# Supplementary Note: Sequence Changes in an Antibody Fv Directed at a HicB-like Antitoxin

The target is the HicB-like antitoxin of toxin-antitoxin system domain-containing protein.

Target sequence: MEETYRFSAVVQKEGKWYVSWCPELDIASQGETIEEAIENLKEALELYLEDEDAQIPAAGQVFTTTVEVSSHAKTSHPVSS

Starting heavy-chain and light-chain sequences, each numbered sequentially from its first residue: VH: QVQLQQSDAELVKPGASVKISCKASGYTFTDYSMHWAKQKPEQGLEWIGYIDPEDGDTKYNEKFKGKATLTADKSSSTAYMQLNSLTSEDSAVYFCKRKKLKHWGQGTTLTVSS VL: DIQMTQSPASLSVSVGETVTITCRASENIGNNVAWYQQKQGKSPQLLVYAANILKDGVPSRFSGSGSGTQYSLKINSLQSEDFGSYYCQHNVGNPLTFGGGTRLEIK

Modelled complex:
């Protein structure tokens, strides 16, 4: 019987690569596109889940947001628009 | 319980074609790409390509374009690799595998001999 | 294409010794390295994925490490069942490429 598990995936661009990260398990992968990075991450997660003793995080425990912080601007730094 | 069962060893003459099968069980065949690899003694492993069984999309290593043709039959959960215009350089063990890393078939030995 | 340069090509060692096999990738592949053991006449068996995650059922004397372009498989206190061939592989782009292999033989 197959079970479906949901994990968070965070993708960041690093040079020519997209790095994908699953916060719940601290597993990462990468690819040349976002889609490839996610597919490679999925394969690593599937291998992890083949372990009968694998810890499965509770659903809905990862939240993402943005925070705004203030800092002193440096006069010698270029400003991007 | 993921299993990939490959067809039996083949002994063929140069210039012929062969079709190697890989029957999948223990998972939803159309959810995972099927990859193929070649292994010659002392030369290690080479990736041939993959097929997405859902839509038949394929990707090939440039070294194998024109040599290998990948197909899949959803109704029988079976992937196929046809090798054309066989020469002695095609003598090898060929593996199917699910996706990039794990769940390898047992291998199919191809011997091309006059 | 990403090339995997594996060394050594062969090792002759005794049971109980510690062995390190290395792979160098031609460009940064992060943690996207797998290691396989292959016994004669058998298909490759996954030992390590994501550079350092041991596949379930693999003895703890095996460990993977590395990032960027340099990767290692280490076997501590080698056992008689560990003799065979070992391969690294990257899993990020196409074509997938393998290291040339390391034959681990009993001394």
């Amino acid at each position: 019987m197959e079970e479906t598990y949901r994990f968070s995936a965070v993708v960041q661009k690093e040079g020519k690569w997209y790095v994908s990260w699953c916060p719940e398990l601290d597993i990462a992968s990468q690819g040349e596109t976002i889609e490839e990075a996610i597919e490679n991450l999925k394969e690593a997660l599937e291998l992890y889940l083949e372990d009968e003793d694998a810890q499965i995080p509770a659903a809905g425990q990862v939240f993402t947001t943005t925070v705004e912080v203030s800092s002193h601007a440096k006069t010698s730094h270029p400003v991007s628009s | 319980q993921v299993q990939l069962q490959q067809s039996d060893a083949e002994l063929v003459k140069p210039g012929a074609s062969v079709k190697i099968s890989c029957k999948a069980s223990g998972y939803t065949f159309t959810d995972y790409s099927m990859h193929w690899a070649k292994q010659k003694p002392e030369q290690g492993l080479e990736w041939i390509g993959y097929i997405d069984p859902e839509d038949g999309d394929t990707k090939y290593n440039e070294k194998f374009k024109g040599k290998a043709t990948l197909t899949a039959d959803k109704s029988s959960s079976t992937a196929y690799m046809q090798l054309n215009s066989l020469t002695s350089e095609d003598s090898a063990v060929y593996f199917c595998k699910r996706k990039k890393l794990k769940h390898w078939g047992q291998g199919t030995t191809l011997t091309v001999s006059s | 294409d990403i090339q995997m340069t594996q060394s050594p090509a062969s090792l002759s060692v005794s049971v109980g010794e510690t062995v390190t096999i290395t792979c160098r990738a031609s460009e940064n592949i992060g943690n996207n390295v797998a290691w396989y053991q292959q016994k004669q006449g058998k298909s490759p068996q996954l030992l390590v994925y994501a550079a350092n995650i041991l596949k379930d059922g693999v003895p703890s004397r095996f460990s993977g490490s590395g990032s960027g372009t340099q990767y290692s498989l280490k076997i501590n206190s080698l056992q008689s069942e560990d003799f065979g061939s070992y391969y690294c592989q990257h899993n990020v782009g196409n074509p997938l490429t393998f290291g040339g292999g390391t034959r681990l033989e009993i001394k």

The structures described here, and every gain or loss in binding, come from computation and not from experiment.

## CDR-H1, CDR-L1 and the Light-Chain Framework

The first round combined heavy-chain Tyr27Gly with light-chain Glu27Ala. Heavy-chain Tyr27, in CDR-H1, had no steady contact with the target. Light-chain Glu27, in CDR-L1, formed a salt bridge with the target's Lys16. The double change ranked lower than the parent sequence and was not kept. Neither new residue was placed reliably enough for its contacts to be read. Alanine carries no charge and cannot pair with Lys16, which may have contributed, but the two changes were not separated.

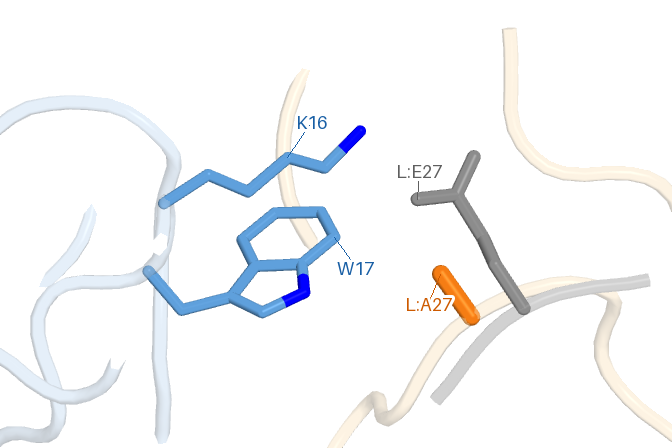
Light-chain Glu27Ala, laid onto the earlier design's pose near the target's Lys16 and Trp17, with the old side chain in gray, the new one in orange and target residues in blue. Only one of the repeated predictions is pictured each time, with dashes for its possible hydrogen bonds; a bond that most other predictions lack is treated as absent in the text.

The next round paired two light-chain changes, Tyr49Asn and Ile53Gly. Tyr49, a framework residue, packed against the target's Ala44 and Leu47, and its side chain hydrogen-bonded to the backbone of Tyr48. Ile53, in CDR-L2, packed against the target's Ile27. Predicted affinity fell, and the parent sequence stayed as it was. The model gave no dependable position for either replacement. Both changes removed bulk from apolar contacts, a plausible reason for the loss, though the share owed to each is unknown.

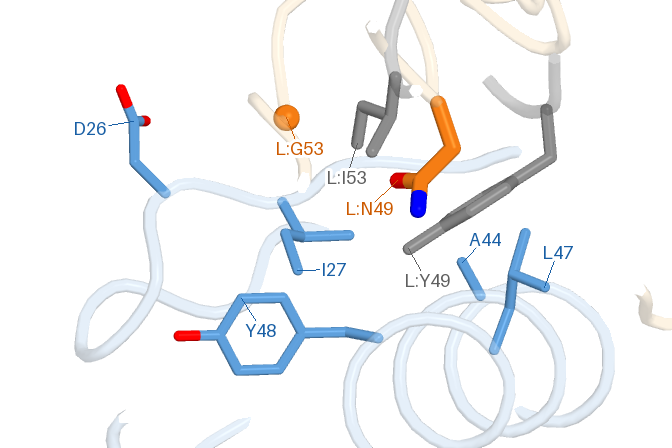
Light-chain Tyr49Asn and Ile53Gly near the target's Asp26, Ile27, Ala44, Leu47 and Tyr48.

## CDR-L3 beside Trp17

Light-chain Gly93Ala was tried alone. Gly93 lies in CDR-L3 and made no steady contact with the target. With alanine in its place the design ranked higher, and the change was carried into the parent sequence. The added methyl group packed against the target's Trp17 and Glu32, while heavy-chain Tyr32 lost its hydrogen bond to the target's Glu46. The small new apolar contact probably outweighed that loss.

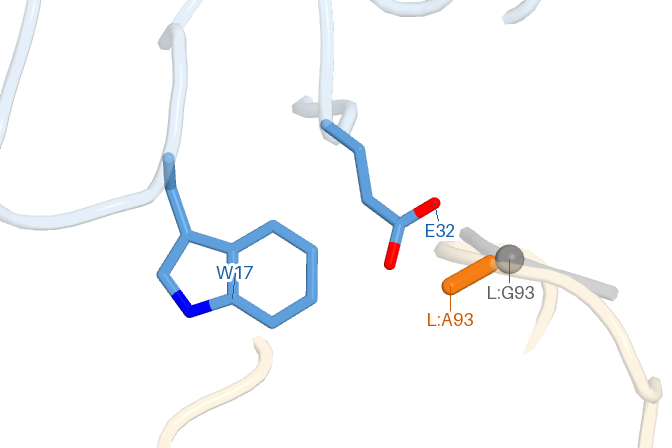
Light-chain Gly93Ala beside the target's Trp17 and Glu32.

Light-chain Lys55Thr and Ala93Ile followed together. Lys55, in CDR-L2, packed against the target's Leu47 and Glu50 and formed a salt bridge with Glu50; Ala93 touched Trp17 and Glu32. The pair ranked lower, and neither change was retained. Thr55 had no steady contact, whereas Ile93 packed on the same two residues as alanine had. Light-chain Val92 also gained a backbone hydrogen bond to the target's Asn40. Losing the positive charge opposite Glu50 may explain the result, but an effect of the bulkier Ile93 cannot be excluded.

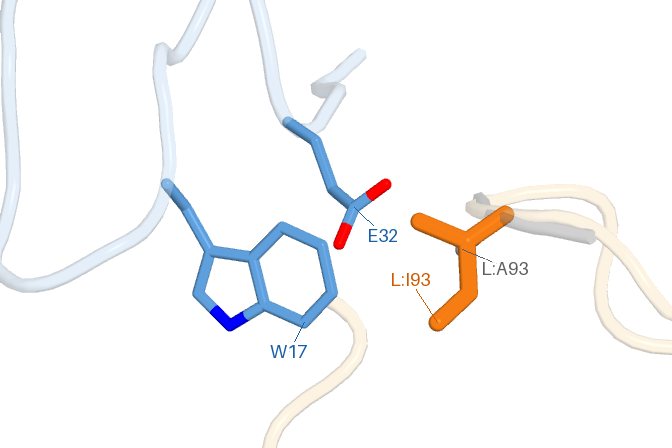
Light-chain Ala93Ile beside the target's Trp17 and Glu32.

## Tyr49 and the Helix Carrying Asn40 and Glu43

Light-chain Tyr49Glu was a single change. The tyrosine still packed against the target's Ala44 and Leu47 and hydrogen-bonded through its side chain to the backbone of Tyr48. Predicted affinity fell sharply, and the parent sequence kept its tyrosine. Glu49 could not be placed with any certainty. A likely cause is that an acidic side chain replaced an aromatic one beside apolar residues, on a target surface that also bears glutamates such as Glu43.

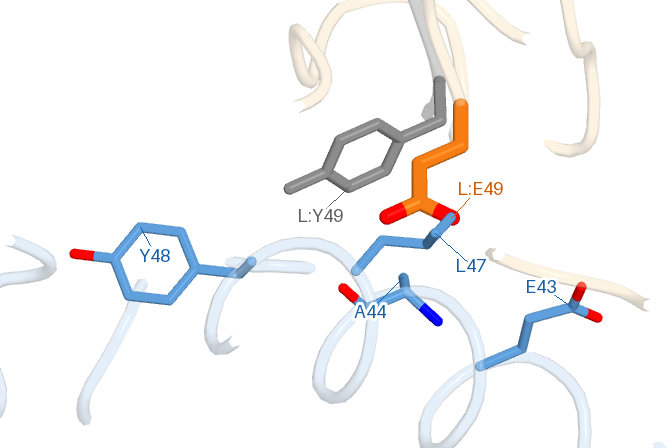
Light-chain Tyr49Glu, laid onto the earlier design's pose near the target's Glu43, Ala44, Leu47 and Tyr48.

Heavy-chain Lys100Asn was then combined with light-chain Asn32Arg. Lys100, in CDR-H3, hydrogen-bonded to the target's Asn40, and its backbone bonded to Glu43. Asn32, in CDR-L1, packed on the target's Ser29 and hydrogen-bonded to Ser29 and Gln30, including the backbone of Gln30. This design ranked far lower and was set aside. Neither replacement had a dependable position. Asparagine is shorter than lysine and uncharged, while arginine is much larger than asparagine; either substitution could have disturbed the fit, and this round does not show which did.

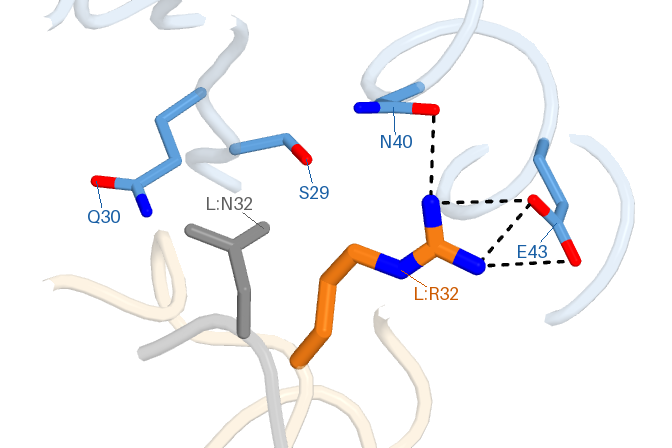
Light-chain Asn32Arg near the target's Ser29, Gln30, Asn40 and Glu43.

## CDR-H3 and CDR-L2 around Leu47

Heavy-chain Lys102Ala came together with light-chain Ile53Trp. Lys102, in CDR-H3, packed on the target's Leu47 and formed a salt bridge with Glu50, and Ile53 packed on Ile27. Predicted affinity rose, and both changes entered the parent sequence. Trp53 packed against the target's Leu25, Ile27 and Tyr48, while Ala102 made only slight contact with Glu43 and Leu47. Heavy-chain Arg98 gained a salt bridge with Glu50. In exchange, light-chain Asn31 lost its hydrogen bond to the backbone of Ala28, and Lys55 no longer packed on Glu50. The broad aromatic surface of tryptophan is a reasonable explanation for the gain, but the two changes were not tested apart.

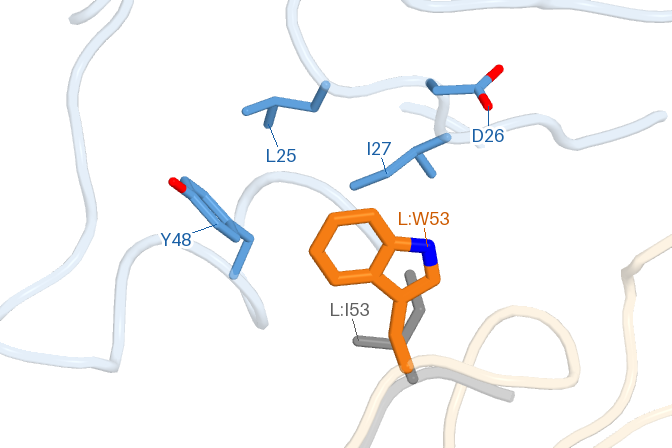
Light-chain Ile53Trp near the target's Leu25, Asp26, Ile27 and Tyr48.

## CDR-H1 beside Glu2 and Glu46

Heavy-chain Tyr32Arg was introduced with light-chain Asn31Lys. Tyr32, in CDR-H1, packed on the target's Glu46; Asn31, in CDR-L1, had only a faint contact with Ala28. The design ranked about level with the parent sequence, so neither change was adopted. Arg32 formed salt bridges with Glu2 and Glu46, but Lys31 found no steady partner. Light-chain Tyr49 gained packing on Tyr48, and light-chain Asn28 lost its backbone hydrogen bond to Trp17. The new charge pairs may have been offset by losses on the light-chain side.

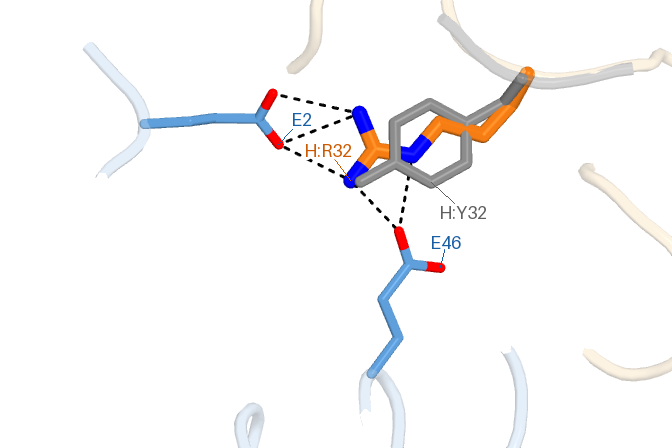
Heavy-chain Tyr32Arg beside the target's Glu2 and Glu46.

## The Tip of CDR-H3

Two neighbouring heavy-chain changes, Lys100Ile and Leu101Ile, were made at once. Lys100 hydrogen-bonded to the target's Asn40 and, through its backbone, to Glu43. Leu101 packed on Glu43 and Leu47 and also made a backbone hydrogen bond to Glu43. Predicted affinity dropped by a large margin, and the parent sequence was left unchanged. Ile100 kept the backbone bond and packed on Glu43 and Leu47, but the bond to Asn40 was gone, and Ile101 had no steady contact. Isoleucine cannot replace the polar, charged end of lysine, and the contacts of Leu101 were lost as well; the two effects cannot be told apart.

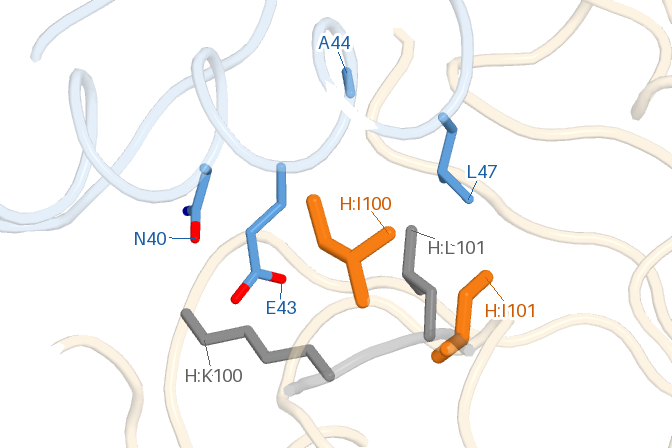
Heavy-chain Lys100Ile and Leu101Ile near the target's Asn40, Glu43, Ala44 and Leu47.

## CDR-L1 and CDR-L3 against the Strand

Heavy-chain Tyr32Arg returned, this time with light-chain Asn32Gly. Tyr32 again packed on the target's Glu46. Asn32 packed on Ser29 and Gln30 and hydrogen-bonded to Ser29 and to the backbone of Gln30. The combination ranked higher, and both changes joined the parent sequence. Arg32 formed salt bridges with Glu2 and Glu46. Gly32 had no steady contact, although its neighbour Asn31 now packed on Ala28. Opposite charges suit Arg32 to this site, yet the same arginine had brought no gain alongside Lys31. The contacts do not explain why losing the Asn32 side chain was tolerated.

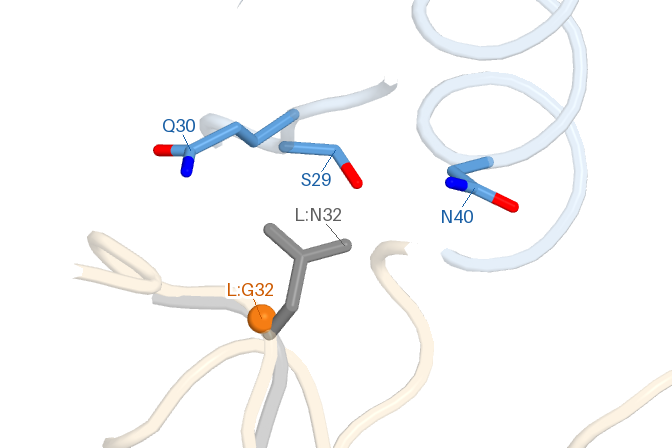
Light-chain Asn32Gly near the target's Ser29, Gln30 and Asn40.

Light-chain Asn31Val and Val92Leu were tested as a pair. Asn31 packed on the target's Ala28, and Val92, in CDR-L3, packed on Trp17 and Gln30. Predicted affinity fell, and the parent sequence stood. Val31 still packed on Ala28 and added a backbone hydrogen bond to Gln30, and Leu92 touched the same residues as valine. Light-chain Asn28, however, lost its backbone bond to Gln30. A slight shift of CDR-L1 is one possible reason, with no way to assign it to either change.

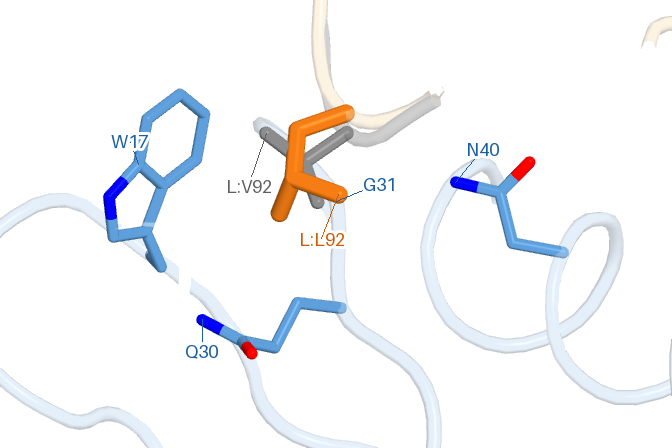
Light-chain Val92Leu near the target's Trp17, Gln30, Gly31 and Asn40.

Light-chain Val92Met was made alone, again replacing a valine that packed on Trp17 and Gln30. The design ranked lower, and valine was kept. Met92 packed on Trp17, Gln30 and Gly31, and Asn31 gained a backbone hydrogen bond to Gln30, but Asn28 lost its backbone bonds to both Trp17 and Gln30. The longer side chain probably fits less well here, at the expense of CDR-L1.

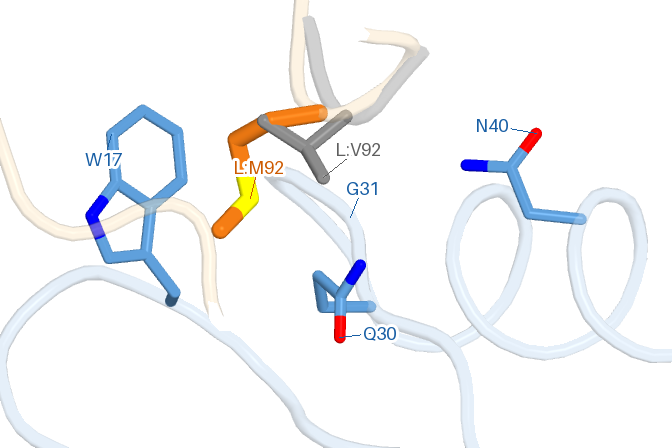
Light-chain Val92Met near the target's Trp17, Gln30, Gly31 and Asn40.

## CDR-H3 and Tyr49 Revisited

Heavy-chain Tyr27His and Leu101His were combined. Tyr27 made only marginal contact with the target's Glu2, while Leu101 packed on Glu43 and Leu47 and made a backbone hydrogen bond to Glu43. The pair ranked far lower and was dropped. His27 had no steady contact. His101 hydrogen-bonded to Glu50 but lost the contacts leucine had made. Nearby charge pairs also rearranged: Arg32 exchanged Glu2 for Glu39, Lys99 exchanged Glu46 for Glu43, and Arg98 lost Glu50. Lys100 gained packing on Glu46. Replacing an apolar side chain with a polar one beside Leu47 is a likely contributor, though His27 was present too.

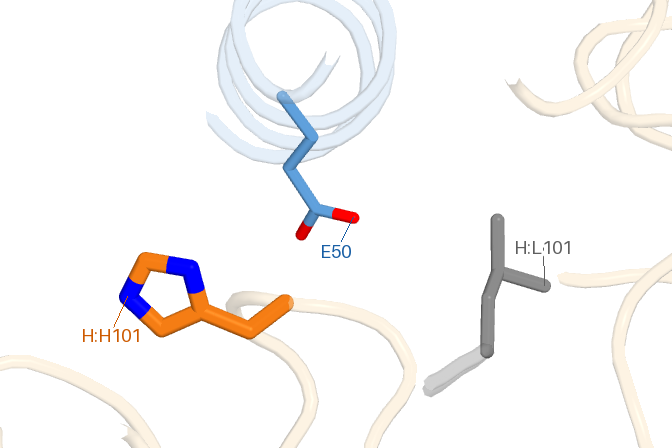
Heavy-chain Leu101His near the target's Glu50, with the old binder laid onto the new pose.

Heavy-chain Ala102Leu was a single change at a position where alanine barely reached Glu43 and Leu47. Predicted affinity fell, so alanine remained. Leu102 packed on Leu47, an apparent improvement in contact that does not account for the lower rank.

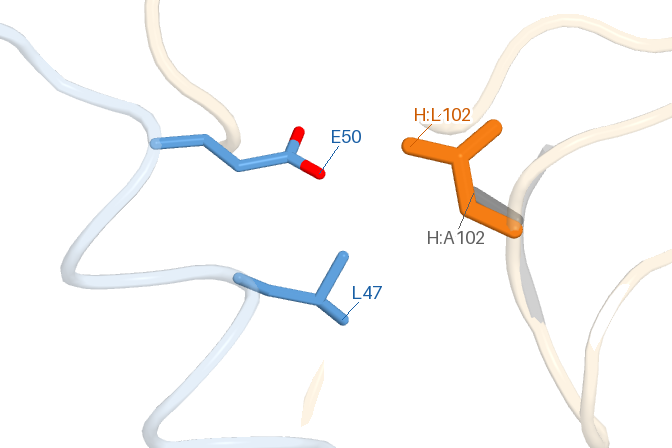
Heavy-chain Ala102Leu near the target's Leu47 and Glu50.

Light-chain Tyr49Asn was then tested by itself. Tyr49 still packed on Ala44 and Leu47, with its side chain bonded to the backbone of Tyr48. The design ranked far lower, and tyrosine was retained. Asn49 had no dependable position. Asparagine lacks the aromatic ring and is much smaller, which probably costs the apolar packing.

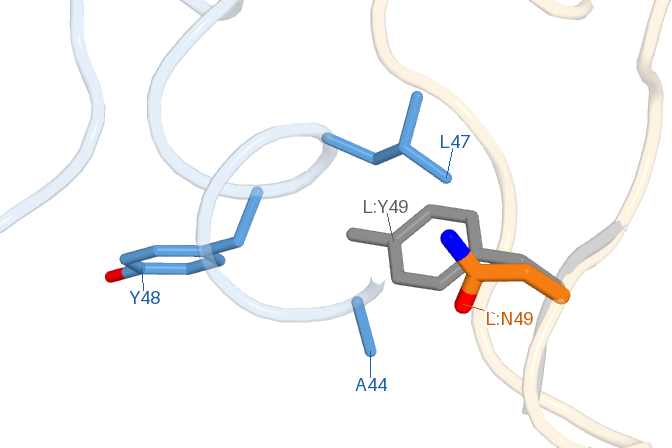
Light-chain Tyr49Asn, laid onto the earlier design's pose near the target's Ala44, Leu47 and Tyr48.

## The Final Sequence and What the Target Favors

The best design carried heavy-chain Tyr32Arg and Lys102Ala with light-chain Asn32Gly, Ile53Trp and Gly93Ala. It ranked far above the starting design.

Final heavy-chain and light-chain sequences: VH: QVQLQQSDAELVKPGASVKISCKASGYTFTDRSMHWAKQKPEQGLEWIGYIDPEDGDTKYNEKFKGKATLTADKSSSTAYMQLNSLTSEDSAVYFCKRKKLAHWGQGTTLTVSS VL: DIQMTQSPASLSVSVGETVTITCRASENIGNGVAWYQQKQGKSPQLLVYAANWLKDGVPSRFSGSGSGTQYSLKINSLQSEDFGSYYCQHNVANPLTFGGGTRLEIK

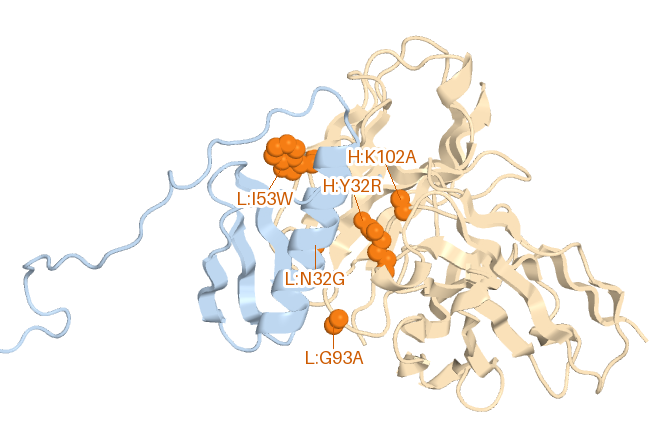
The whole final complex, with the target in pale blue, the binder in pale orange and the side chains that differ from the start as orange spheres.

The predictions favor a binder that combines apolar packing with positive charge. Light-chain Tyr49 is the clearest requirement: asparagine and glutamate each caused a large loss when tried alone, so an aromatic residue should stay beside Ala44 and Leu47. Light-chain position 53 appears to suit a large apolar side chain, ideally tryptophan, over Ile27, although its changes always came with others.

In CDR-H3, the predictions support keeping Lys100 and Leu101, since every design that altered either ranked far lower, always with a second change present. Position 102 is better small: alanine outranked leucine in a direct comparison. The target's glutamates favor basic partners, with Arg32 and Lys99 reaching Glu46, and Arg98 and light-chain Lys55 reaching Glu50. The benefit of Arg32 seemed to depend on what accompanied it.

Beside Trp17, compact side chains are preferred. Alanine improved on glycine at light-chain position 93, and valine outranked methionine at position 92. Light-chain Glu27 is best left to pair with Lys16. The features to avoid are acidic or small polar replacements at Tyr49, extra bulk at light-chain position 92 or heavy-chain position 102, and the assumption that an added contact will by itself raise predicted affinity.